# Side-chain substitutions in a nanobody against an Asticcacaulis dehydratase domain

An aspartate near the end of a helix is the most distinctive residue of this site, offering both a charged side chain and its backbone to the binder. It belongs to the target, a dihydroxy-acid/6-phosphogluconate dehydratase C-terminal domain-containing protein from Asticcacaulis. Structures and binding outcomes alike are computed estimates rather than measurements.

Target sequence: MTQFTQIHCQTATTASAGFAILHGSLAPEGCVVKLDGFTVDVFDGPARVFGSTRDALDGIARGRIRACDIVIIRQDGSEITAAGLQSVADALEDADIERVTVLTDARTTGSESGAIIGQVAPGAQARGPIAYVNDDDIIHIDIAARRIDVFADIDLRRATKAQKPGKITFGAGALEKYARMVTSVTNDGLL

Starting nanobody (VHH) sequence: QVQLVESGGGLVQPGGSLRLSCAASGFDIYYSRMYWVRQAPGKGPEWLSHMSMNGKNKKYTDSVKGRFTISRDNAKNTLYLQMNSLKPDDTAVYYCVAKDYLSGGKEYWGQGTQVTVSS

Folding the sequences together gives this model.
Amino acid sequence: MTQFTQIHCQTATTASAGFAILHGSLAPEGCVVKLDGFTVDVFDGPARVFGSTRDALDGIARGRIRACDIVIIRQDGSEITAAGLQSVADALEDADIERVTVLTDARTTGSESGAIIGQVAPGAQARGPIAYVNDDDIIHIDIAARRIDVFADIDLRRATKAQKPGKITFGAGALEKYARMVTSVTNDGLL
Amino acid sequence: QVQLVESGGGLVQPGGSLRLSCAASGFDIYYSRMYWVRQAPGKGPEWLSHMSMNGKNKKYTDSVKGRFTISRDNAKNTLYLQMNSLKPDDTAVYYCVAKDYLSGGKEYWGQGTQVTVSS
């Protein structure tokens, strides 16, 4: 530790913005979180998957992105730029869509503002887990524990390639997480 | 070429109404935060109202709240300002402004339309 806090307290110093590297089933080889973009350390949300920043902006305009969603923008042939990521974050704030995280396998510069998680590895083009995330998959992020997980059977999806079953194809972990969410939110015996 | 063209200005008596239009070309306002700004003679520009890209978050400055209504028609690529209960203090040049998220947040300005409120 470079003693930024002590230097900052005793001299005219700079505070480090602070980054964390998270690991988990969504990012086995890591991803980068810029800490000043987050006010909550532990959260879940349904995935909303896009192949470009244009498609994500369209999702905002059409009302397909709601509060607490995890917006995934993955490189599936299109370049994702830092300016494009920033525009999506700005458009979400402008639309007053709260607690939305933007998550991408693209490189980030570290100068972006907002709730952005970048450099998810392996990326979609390397057939990493992010390539097989579907809309409504539950993404769990625990910054304090350095974890980022997807509650879906990625291995099954990779093996079948043609299936994109969505909400009904929970793996064991995803089913357990879903049950916890239902119990903590509301009592719904019909589910 | 990107262009915003305001229309609908003119001379109106106090208490009257006008509807301003702003026709966009060269870009799609569907992906833009849209604004109305005015500049009265001898004064700096005043932001009046804006509307988010998805049209659901509309804001107004206090001096026009309740009297002015911002709206858009994405199919016609046009922004509107309905102005009711006009006062002499509303006399100004009115500008349409767009922040286009698809172009990385570039700002575009119209040339303005004159509104004069006088008895």
């Amino acid at each position: 530790m470079t003693q930024f806090t002590q230097i900052h307290c005793q001299t005219a110093t700079t505070a480090s913005a602070g980054f964390a590297i998270l690991h988990g089933s969504l990012a086995p080889e890591g991803c980068v979180v810029k800490l000043d973009g987050f006010t909550v350390d532990v959260f879940d949300g349904p995935a909303r998957v896009f192949g470009s920043t244009r498609d994500a902006l369209d999702g905002i305009a059409r009302g397909r992105i709601r509060a607490c969603d995890i917006v995934i923008i993955r490189q599936d042939g299109s370049e994702i730029t830092a300016a494009g990521l920033q525009s999506v974050a700005d458009a979400l704030e402008d639309a007053d869509i709260e607690r939305v995280t933007v998550l991408t396998d693209a490189r980030t510069t570290g100068s972006e503002s907002g709730a952005i998680i970048g450099q998810v590895a392996p990326g979609a083009q390397a057939r990493g887990p992010i390539a097989y995330v579907n809309d409504d998959d539950i993404i769990h992020i625990d910054i304090a524990a350095r974890r980022i997980d997807v509650f879906a059977d990625i291995d099954l999806r990779r093996a079948t390639k043609a299936q994109k079953p969505g909400k009904i194809t929970f793996g064991a972990g995803a089913l357990e997480k879903y049950a916890r969410m239902v119990t903590s939110v509301t009592n719904d015996g019909l589910l | 070429q990107v262009q915003l063209v305001e229309s609908g200005g003119g001379l109106v008596q106090p208490g009257g109404s006008l509807r301003l239009s702003c026709a966009a070309s060269g870009f799609d306002i569907y992906y833009s935060r849209m604004y109305w700004v005015r500049q009265a003679p001898g004064k700096g520009p005043e932001w009046l109202s804006h509307m988010s890209m998805n049209g659901k978050n509309k804001k107004y400055t206090d001096s026009v709240k309740g009297r002015f209504t911002i709206s858009r028609d994405n199919a016609k690529n046009t922004l509107y300002l309905q102005m009711n209960s006009l006062k002499p203090d509303d006399t100004a040049v009115y500008y349409c402004v767009a922040k286009d998220y698809l172009s990385g947040g570039k700002e575009y300005w119209g040339q303005g339309t004159q509104v004069t409120v006088s008895s």

Residues are numbered sequentially along each chain, not by an antibody scheme. The aspartate is target Asp94, which shares a helical stretch with Ser87, Asp90, Ala91 and Ala95. A second helical stretch presents the nonpolar Leu57, Ile60 and Ala61 among the charged Arg54, Asp58 and Arg62. Each candidate is made from, and compared with, the template, meaning the best design up to that point.

## 1. Lys56Arg

Binder Lys56 lies in CDR2 and has no persistent contact with the target. Bearing the Lys56Arg substitution, the binder is predicted to bind with about the same strength. Arginine also finds no lasting partner, so exchanging one positive side chain for another probably leaves the interface undisturbed. The template keeps Lys56.

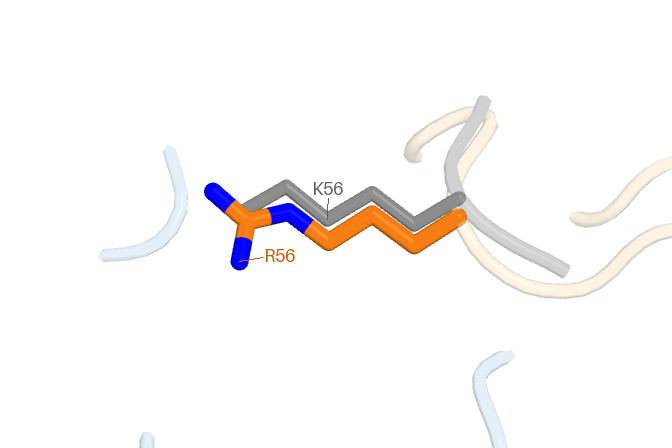
Lys56Arg, with no target residue near enough to draw; in the close-ups the old side chain is gray, the new one orange and target residues blue. Here and below, any dashes link polar atoms that lie close in one sampled model; only those that persist from model to model count as bonds in the text.

## 2. Tyr31Ala

Binder Tyr31, in CDR1, rests against target Leu57 and Asp58. In a word, the prediction for Tyr31Ala is neutral. Alanine makes no stable contact, but binder Leu102 now meets target Leu57, which may offset the loss of the ring. The substitution is not carried forward.

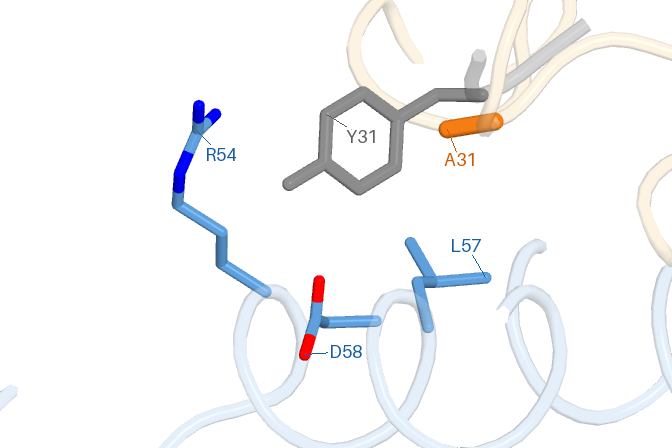
Tyr31Ala beside target Arg54, Leu57 and Asp58.

## 3. Tyr101Lys

Binder Tyr101, in CDR3, lies against target Leu57, Ser87, Asp90, Ala91 and Asp94, and forms hydrogen bonds with Asp94 and, through backbone, with Ser87. For the Tyr101Lys variant, predicted binding is far worse, and no reliable bound arrangement emerges. A positive charge might seem suited to the nearby aspartates, but a thin, flexible chain probably cannot replace a broad ring that touches both helices. Tyr101 stays.

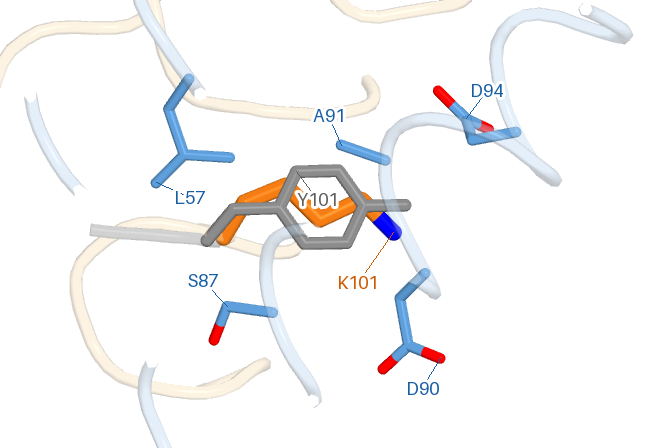
Tyr101Lys with target Leu57, Ser87, Asp90, Ala91 and Asp94.

## 4. Asn54Tyr

Binder Asn54, in CDR2, touches target Ala61. With the Asn54Tyr substitution, the binder is expected to bind less strongly.

The tyrosine extends over target Ala61, Arg62 and Gly63, and binder Asn57 gains a hydrogen bond to the backbone of target Ala95. However, target Asp94 loses its backbone hydrogen bond with binder Met53, along with both its hydrogen bond and its packing with Tyr101. The bulky ring appears to shift the binder, gaining contact at the edge of the site at the expense of the center. The template keeps Asn54.

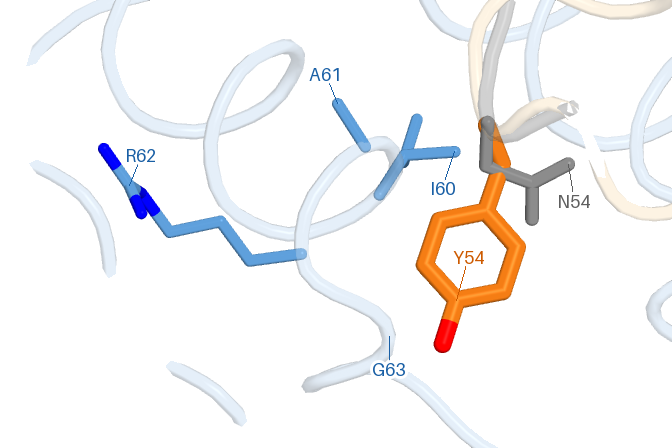
Asn54Tyr near target Ile60, Ala61, Arg62 and Gly63, with the old binder laid onto the new pose.

## 5. Tyr30Thr

Binder Tyr30, in CDR1, leans on target Ala61. The computed effect of Tyr30Thr is essentially neutral. Threonine only grazes Ala61, which suggests that the ring's packing there contributes little in this template. Tyr30 is retained.

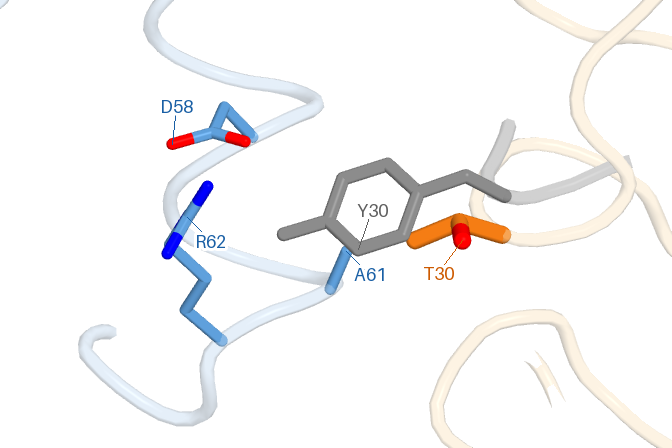
Tyr30Thr beside target Asp58, Ala61 and Arg62.

## 6. Tyr101Leu

This candidate places leucine at binder position 101, where tyrosine spans target Leu57 and the helix from Ser87 to Asp94. The Tyr101Leu interface is predicted to be far weaker, and the binder cannot be placed with confidence. Leucine is hydrophobic but shorter than tyrosine, is not flat and has no hydroxyl, so nonpolar character alone seems insufficient. The template is unchanged.

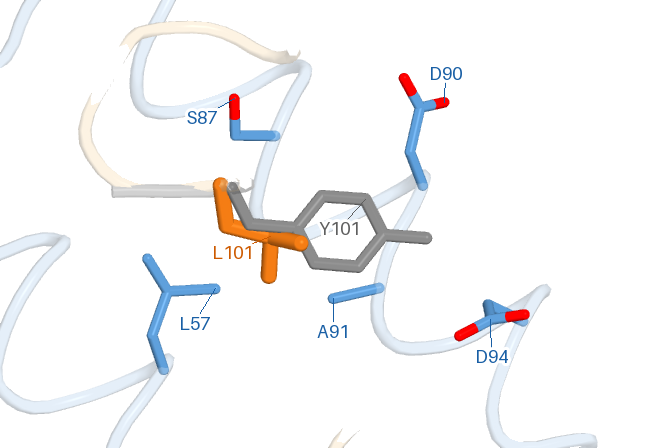
Tyr101Leu, laid onto the earlier design's pose, with target Leu57, Ser87, Asp90, Ala91 and Asp94.

## 7. Tyr101Glu

Glutamate now replaces binder Tyr101, whose neighbors include target Asp90 and Asp94. Carrying Tyr101Glu, the binder is predicted to bind far less strongly. There is no trustworthy pose to inspect. Repulsion from the aspartates may contribute, but loss of the ring is the explanation shared with the lysine and leucine variants. The substitution is discarded.

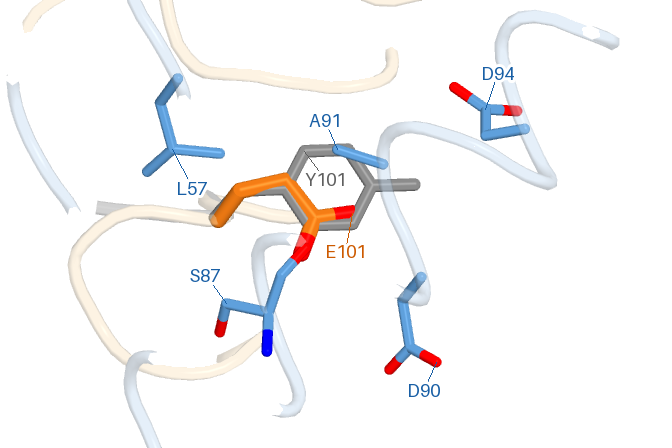
Tyr101Glu, laid onto the earlier design's pose, with target Leu57, Ser87, Asp90, Ala91 and Asp94.

## 8. Gly104Gln

Binder Gly104, in CDR3, just brushes target Ser87. The prediction for Gly104Gln amounts to no real change. Glutamine reaches target Ala83, so this template has room for a side chain here, but the peripheral contact apparently adds little. Gly104 remains.

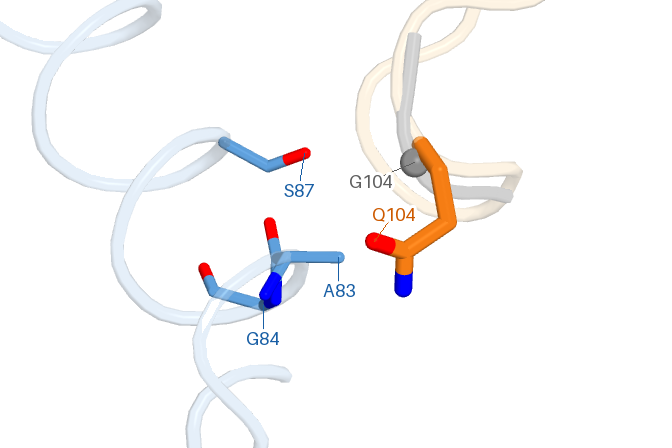
Gly104Gln near target Ala83, Gly84 and Ser87.

## 9. Tyr101Arg

Arginine takes the place of binder Tyr101, which covers target Leu57 and Ala91 and hydrogen-bonds to Asp94. For the Tyr101Arg variant, computed binding is much worse, with no dependable placement on the target. Arginine offers length, a planar tip and hydrogen-bond donors, yet its charged group is probably a poor substitute for an aromatic face over these nonpolar residues. The template keeps Tyr101.

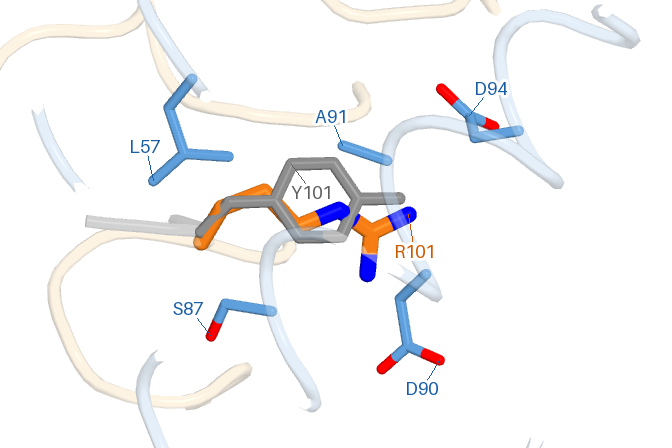
Tyr101Arg with target Leu57, Ser87, Asp90, Ala91 and Asp94.

## 10. Tyr31Phe

This substitution removes the hydroxyl from binder Tyr31, whose side chain contacts target Leu57 and Asp58. Bearing Tyr31Phe, the binder is predicted to bind the target more strongly.

Phenylalanine keeps those contacts and adds target Arg54, while binder Tyr30 begins to pack against Asp58. The tyrosine made no hydrogen bond to the target, so a purely nonpolar ring may settle more closely without giving anything up. This would also fit the alanine result, in which removing the whole tyrosine ring cost little. The candidate becomes the template.

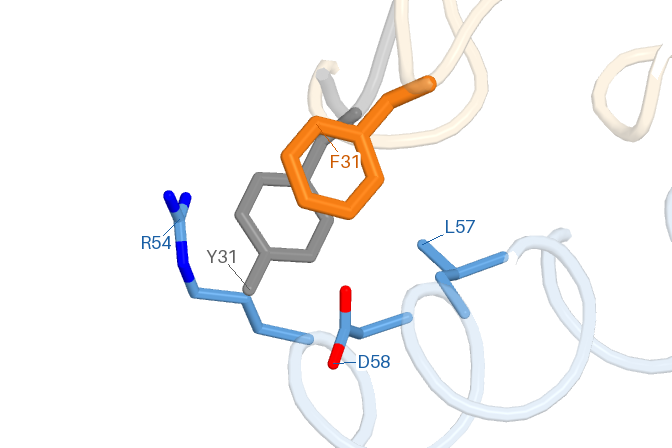
Tyr31Phe beside target Arg54, Leu57 and Asp58.

## 11. Arg33His

Binder Arg33, in CDR1, lies against target Asp94 and forms a salt bridge with it. In a word, the prediction for Arg33His is better.

Histidine still touches Asp94, but the salt bridge passes to binder Lys99, and binder Lys59 forms another with target Asp96, in the loop after the helix. Binder Ser52 no longer packs against Asp94, Met53 loses its backbone hydrogen bond to that residue, and Tyr101 loses its packing with target Ser87. The compact ring plausibly permits a rearrangement in which the lysines pair with the acidic surface, outweighing these losses. His33 joins Phe31 in the template.

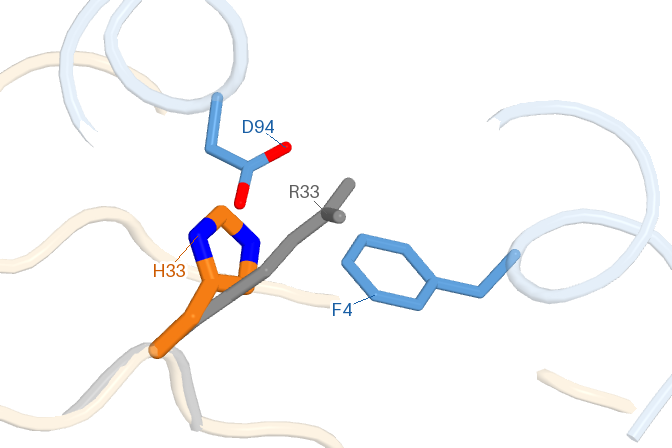
Arg33His with target Phe4 and Asp94, with the old binder laid onto the new pose.

## 12. Gly104Asp

In the updated template, binder Gly104 still has only marginal contact with target Ser87. For the Gly104Asp variant, predicted binding is about the same. Aspartate meets target Ala83, as glutamine did, and binder Tyr101 regains its packing with Ser87. These additions seem too minor to matter, and the template keeps glycine.

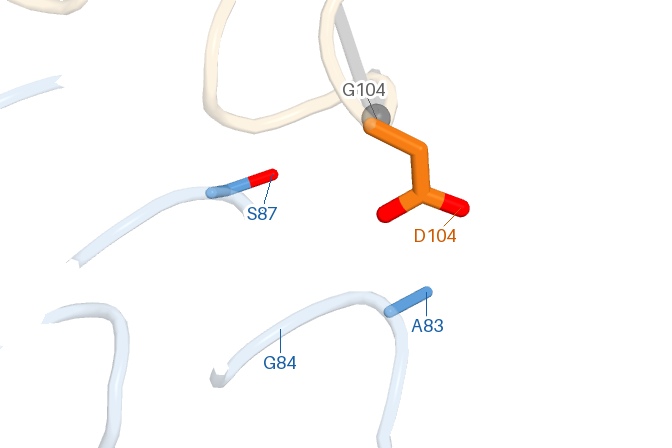
Gly104Asp near target Ala83, Gly84 and Ser87.

## 13. Tyr30His

Binder Tyr30 by now hydrogen-bonds to target Asp58 and Arg62 and packs against Asp58 and Ala61. With Tyr30His, the binder is expected to bind with roughly unchanged strength.

Histidine preserves the hydrogen bond to Asp58 and rests on Ala61 and Arg62, so a smaller polar ring appears able to do much the same job. Elsewhere, target Asp96 loses its salt bridge with binder Lys59 and its hydrogen bond and packing with Asn57, which suggests that these loop contacts are not decisive. Tyr30 stays.

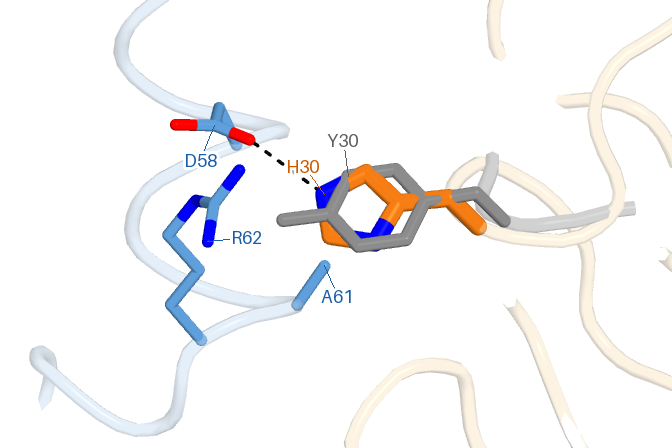
Tyr30His beside target Asp58, Ala61 and Arg62.

## 14. Tyr101Ser

Binder Tyr101 currently packs against target Leu57, Asp90, Ala91 and Asp94, with its hydrogen bonds to Ser87 and Asp94 intact. The computed verdict on Tyr101Ser is far worse, and no convincing complex results. Serine retains a hydroxyl but holds it close to the backbone, and it presumably lacks both the reach and the packing surface of tyrosine. The template is unchanged.

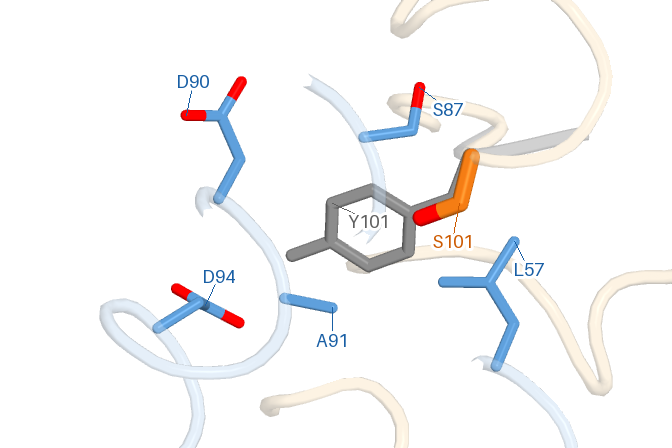
Tyr101Ser with target Leu57, Ser87, Asp90, Ala91 and Asp94.

## 15. Glu107Val

Binder Glu107, in CDR3, does not engage the target consistently. The Glu107Val interface is predicted to bind essentially no differently. Valine likewise makes no sustained contact, which probably explains why removing the charge matters so little. Binder Tyr101 recovers its packing with target Ser87, while Tyr30 loses its hydrogen bond to target Arg62. The substitution is not kept.

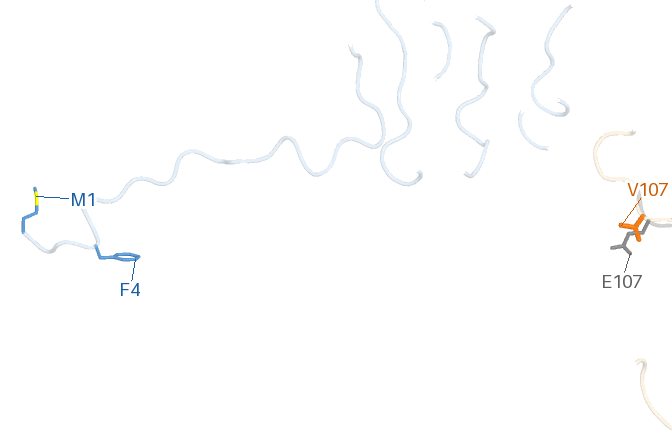
Glu107Val with target Met1 and Phe4.

## 16. Met53Ile

Binder Met53, in CDR2, sits on the nonpolar patch formed by target Leu57, Ile60 and Ala61. Bearing the Met53Ile substitution, the binder is predicted to bind more strongly.

Isoleucine touches the same residues. Binder Tyr101 regains packing with target Ser87 and Tyr30 loses its hydrogen bond to target Arg62, but the same exchange accompanied the neutral Glu107Val, so the contacts alone do not explain the gain. A branched, less flexible side chain may fit the patch more snugly and lose less freedom on binding. Ile53 enters the template alongside Phe31 and His33.

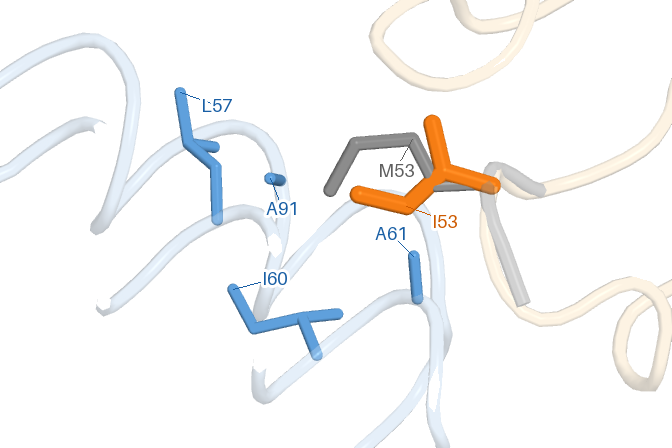
Met53Ile among target Leu57, Ile60, Ala61 and Ala91, with the old binder laid onto the new pose.

## 17. Tyr30Ser

In this template, binder Tyr30 hydrogen-bonds to target Asp58 and lies against Asp58 and Ala61. Put in a word, the prediction for Tyr30Ser is worse.

Serine makes only a glancing contact with Ala61 and none with Asp58. Threonine was tolerated before Tyr30 had engaged Asp58, and histidine preserved that hydrogen bond, so the likely cost is the loss of an interaction acquired along the way. Because the templates differ, serine and threonine cannot be compared directly. Tyr30 is retained.

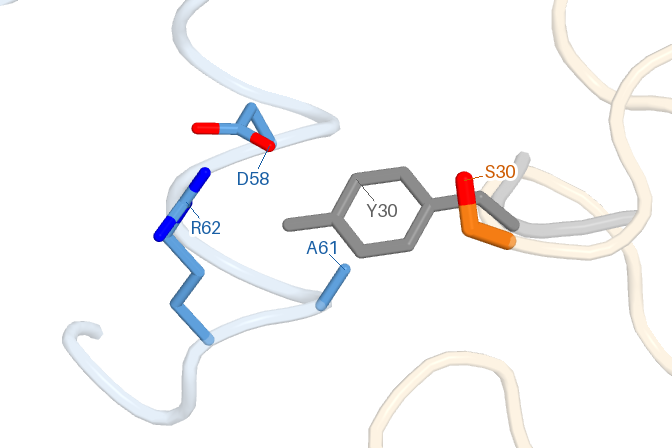
Tyr30Ser beside target Asp58, Ala61 and Arg62.

## 18. Gly104Asp

Aspartate is introduced at binder position 104 of the Ile53 template, where glycine only skims target Ser87. For this Gly104Asp variant, predicted binding is far worse, and the binder has no reliable pose.

The same substitution was neutral in candidate 12, whose template differed only in having Met53. The contacts do not account for the difference. One possibility is that the binder sits slightly differently with Ile53, leaving less tolerance for a charged side chain or for the loss of glycine's flexibility. The template keeps Gly104.

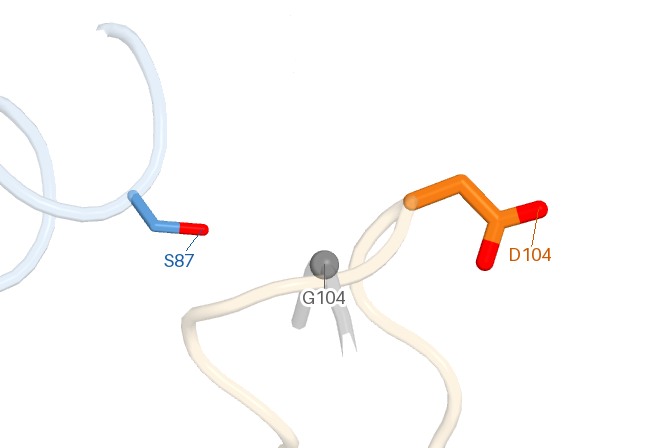
Gly104Asp, laid onto the earlier design's pose, beside target Ser87.

## The resulting design and what the target favors

The best design overall is candidate 16, which carries Tyr31Phe/Arg33His/Met53Ile. It is predicted to bind far better than the starting nanobody, and its interface is modelled with confidence.

Final sequence: QVQLVESGGGLVQPGGSLRLSCAASGFDIYFSHMYWVRQAPGKGPEWLSHMSINGKNKKYTDSVKGRFTISRDNAKNTLYLQMNSLKPDDTAVYYCVAKDYLSGGKEYWGQGTQVTVSS

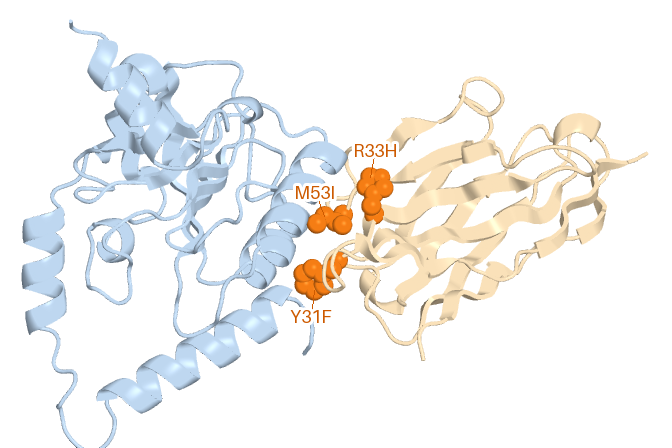
The whole final complex, with the target in pale blue, the binder in pale orange and the side chains that differ from the start as orange spheres.

Above all, the predictions favor tyrosine at binder position 101, packed between target Leu57 and the opposite helix and hydrogen-bonded to Ser87 and Asp94. Lysine, leucine, glutamate, arginine and serine each cause a large predicted loss, although no other aromatic residue was tried.

On the helix bearing target Leu57, the preference is for well-fitted nonpolar side chains: binder Phe31 against Arg54, Leu57 and Asp58, and Ile53 against Leu57, Ile60 and Ala61. Binder Leu102 adds contact with Arg54. In the later templates, binder position 30 favors a polar ring that can hydrogen-bond to target Asp58, a role filled by tyrosine or histidine.

Around target Asp94, the favored arrangement has a compact histidine at binder position 33, a salt bridge from Lys99 and a hydrogen bond from Asn57 to the target backbone. The substitutions tried at binder positions 56 and 107, which lack stable contacts, make little difference. Besides replacing Tyr101, the predictions argue against a bulky tyrosine at binder position 54 and, in the final design, against serine at 30 or aspartate at 104.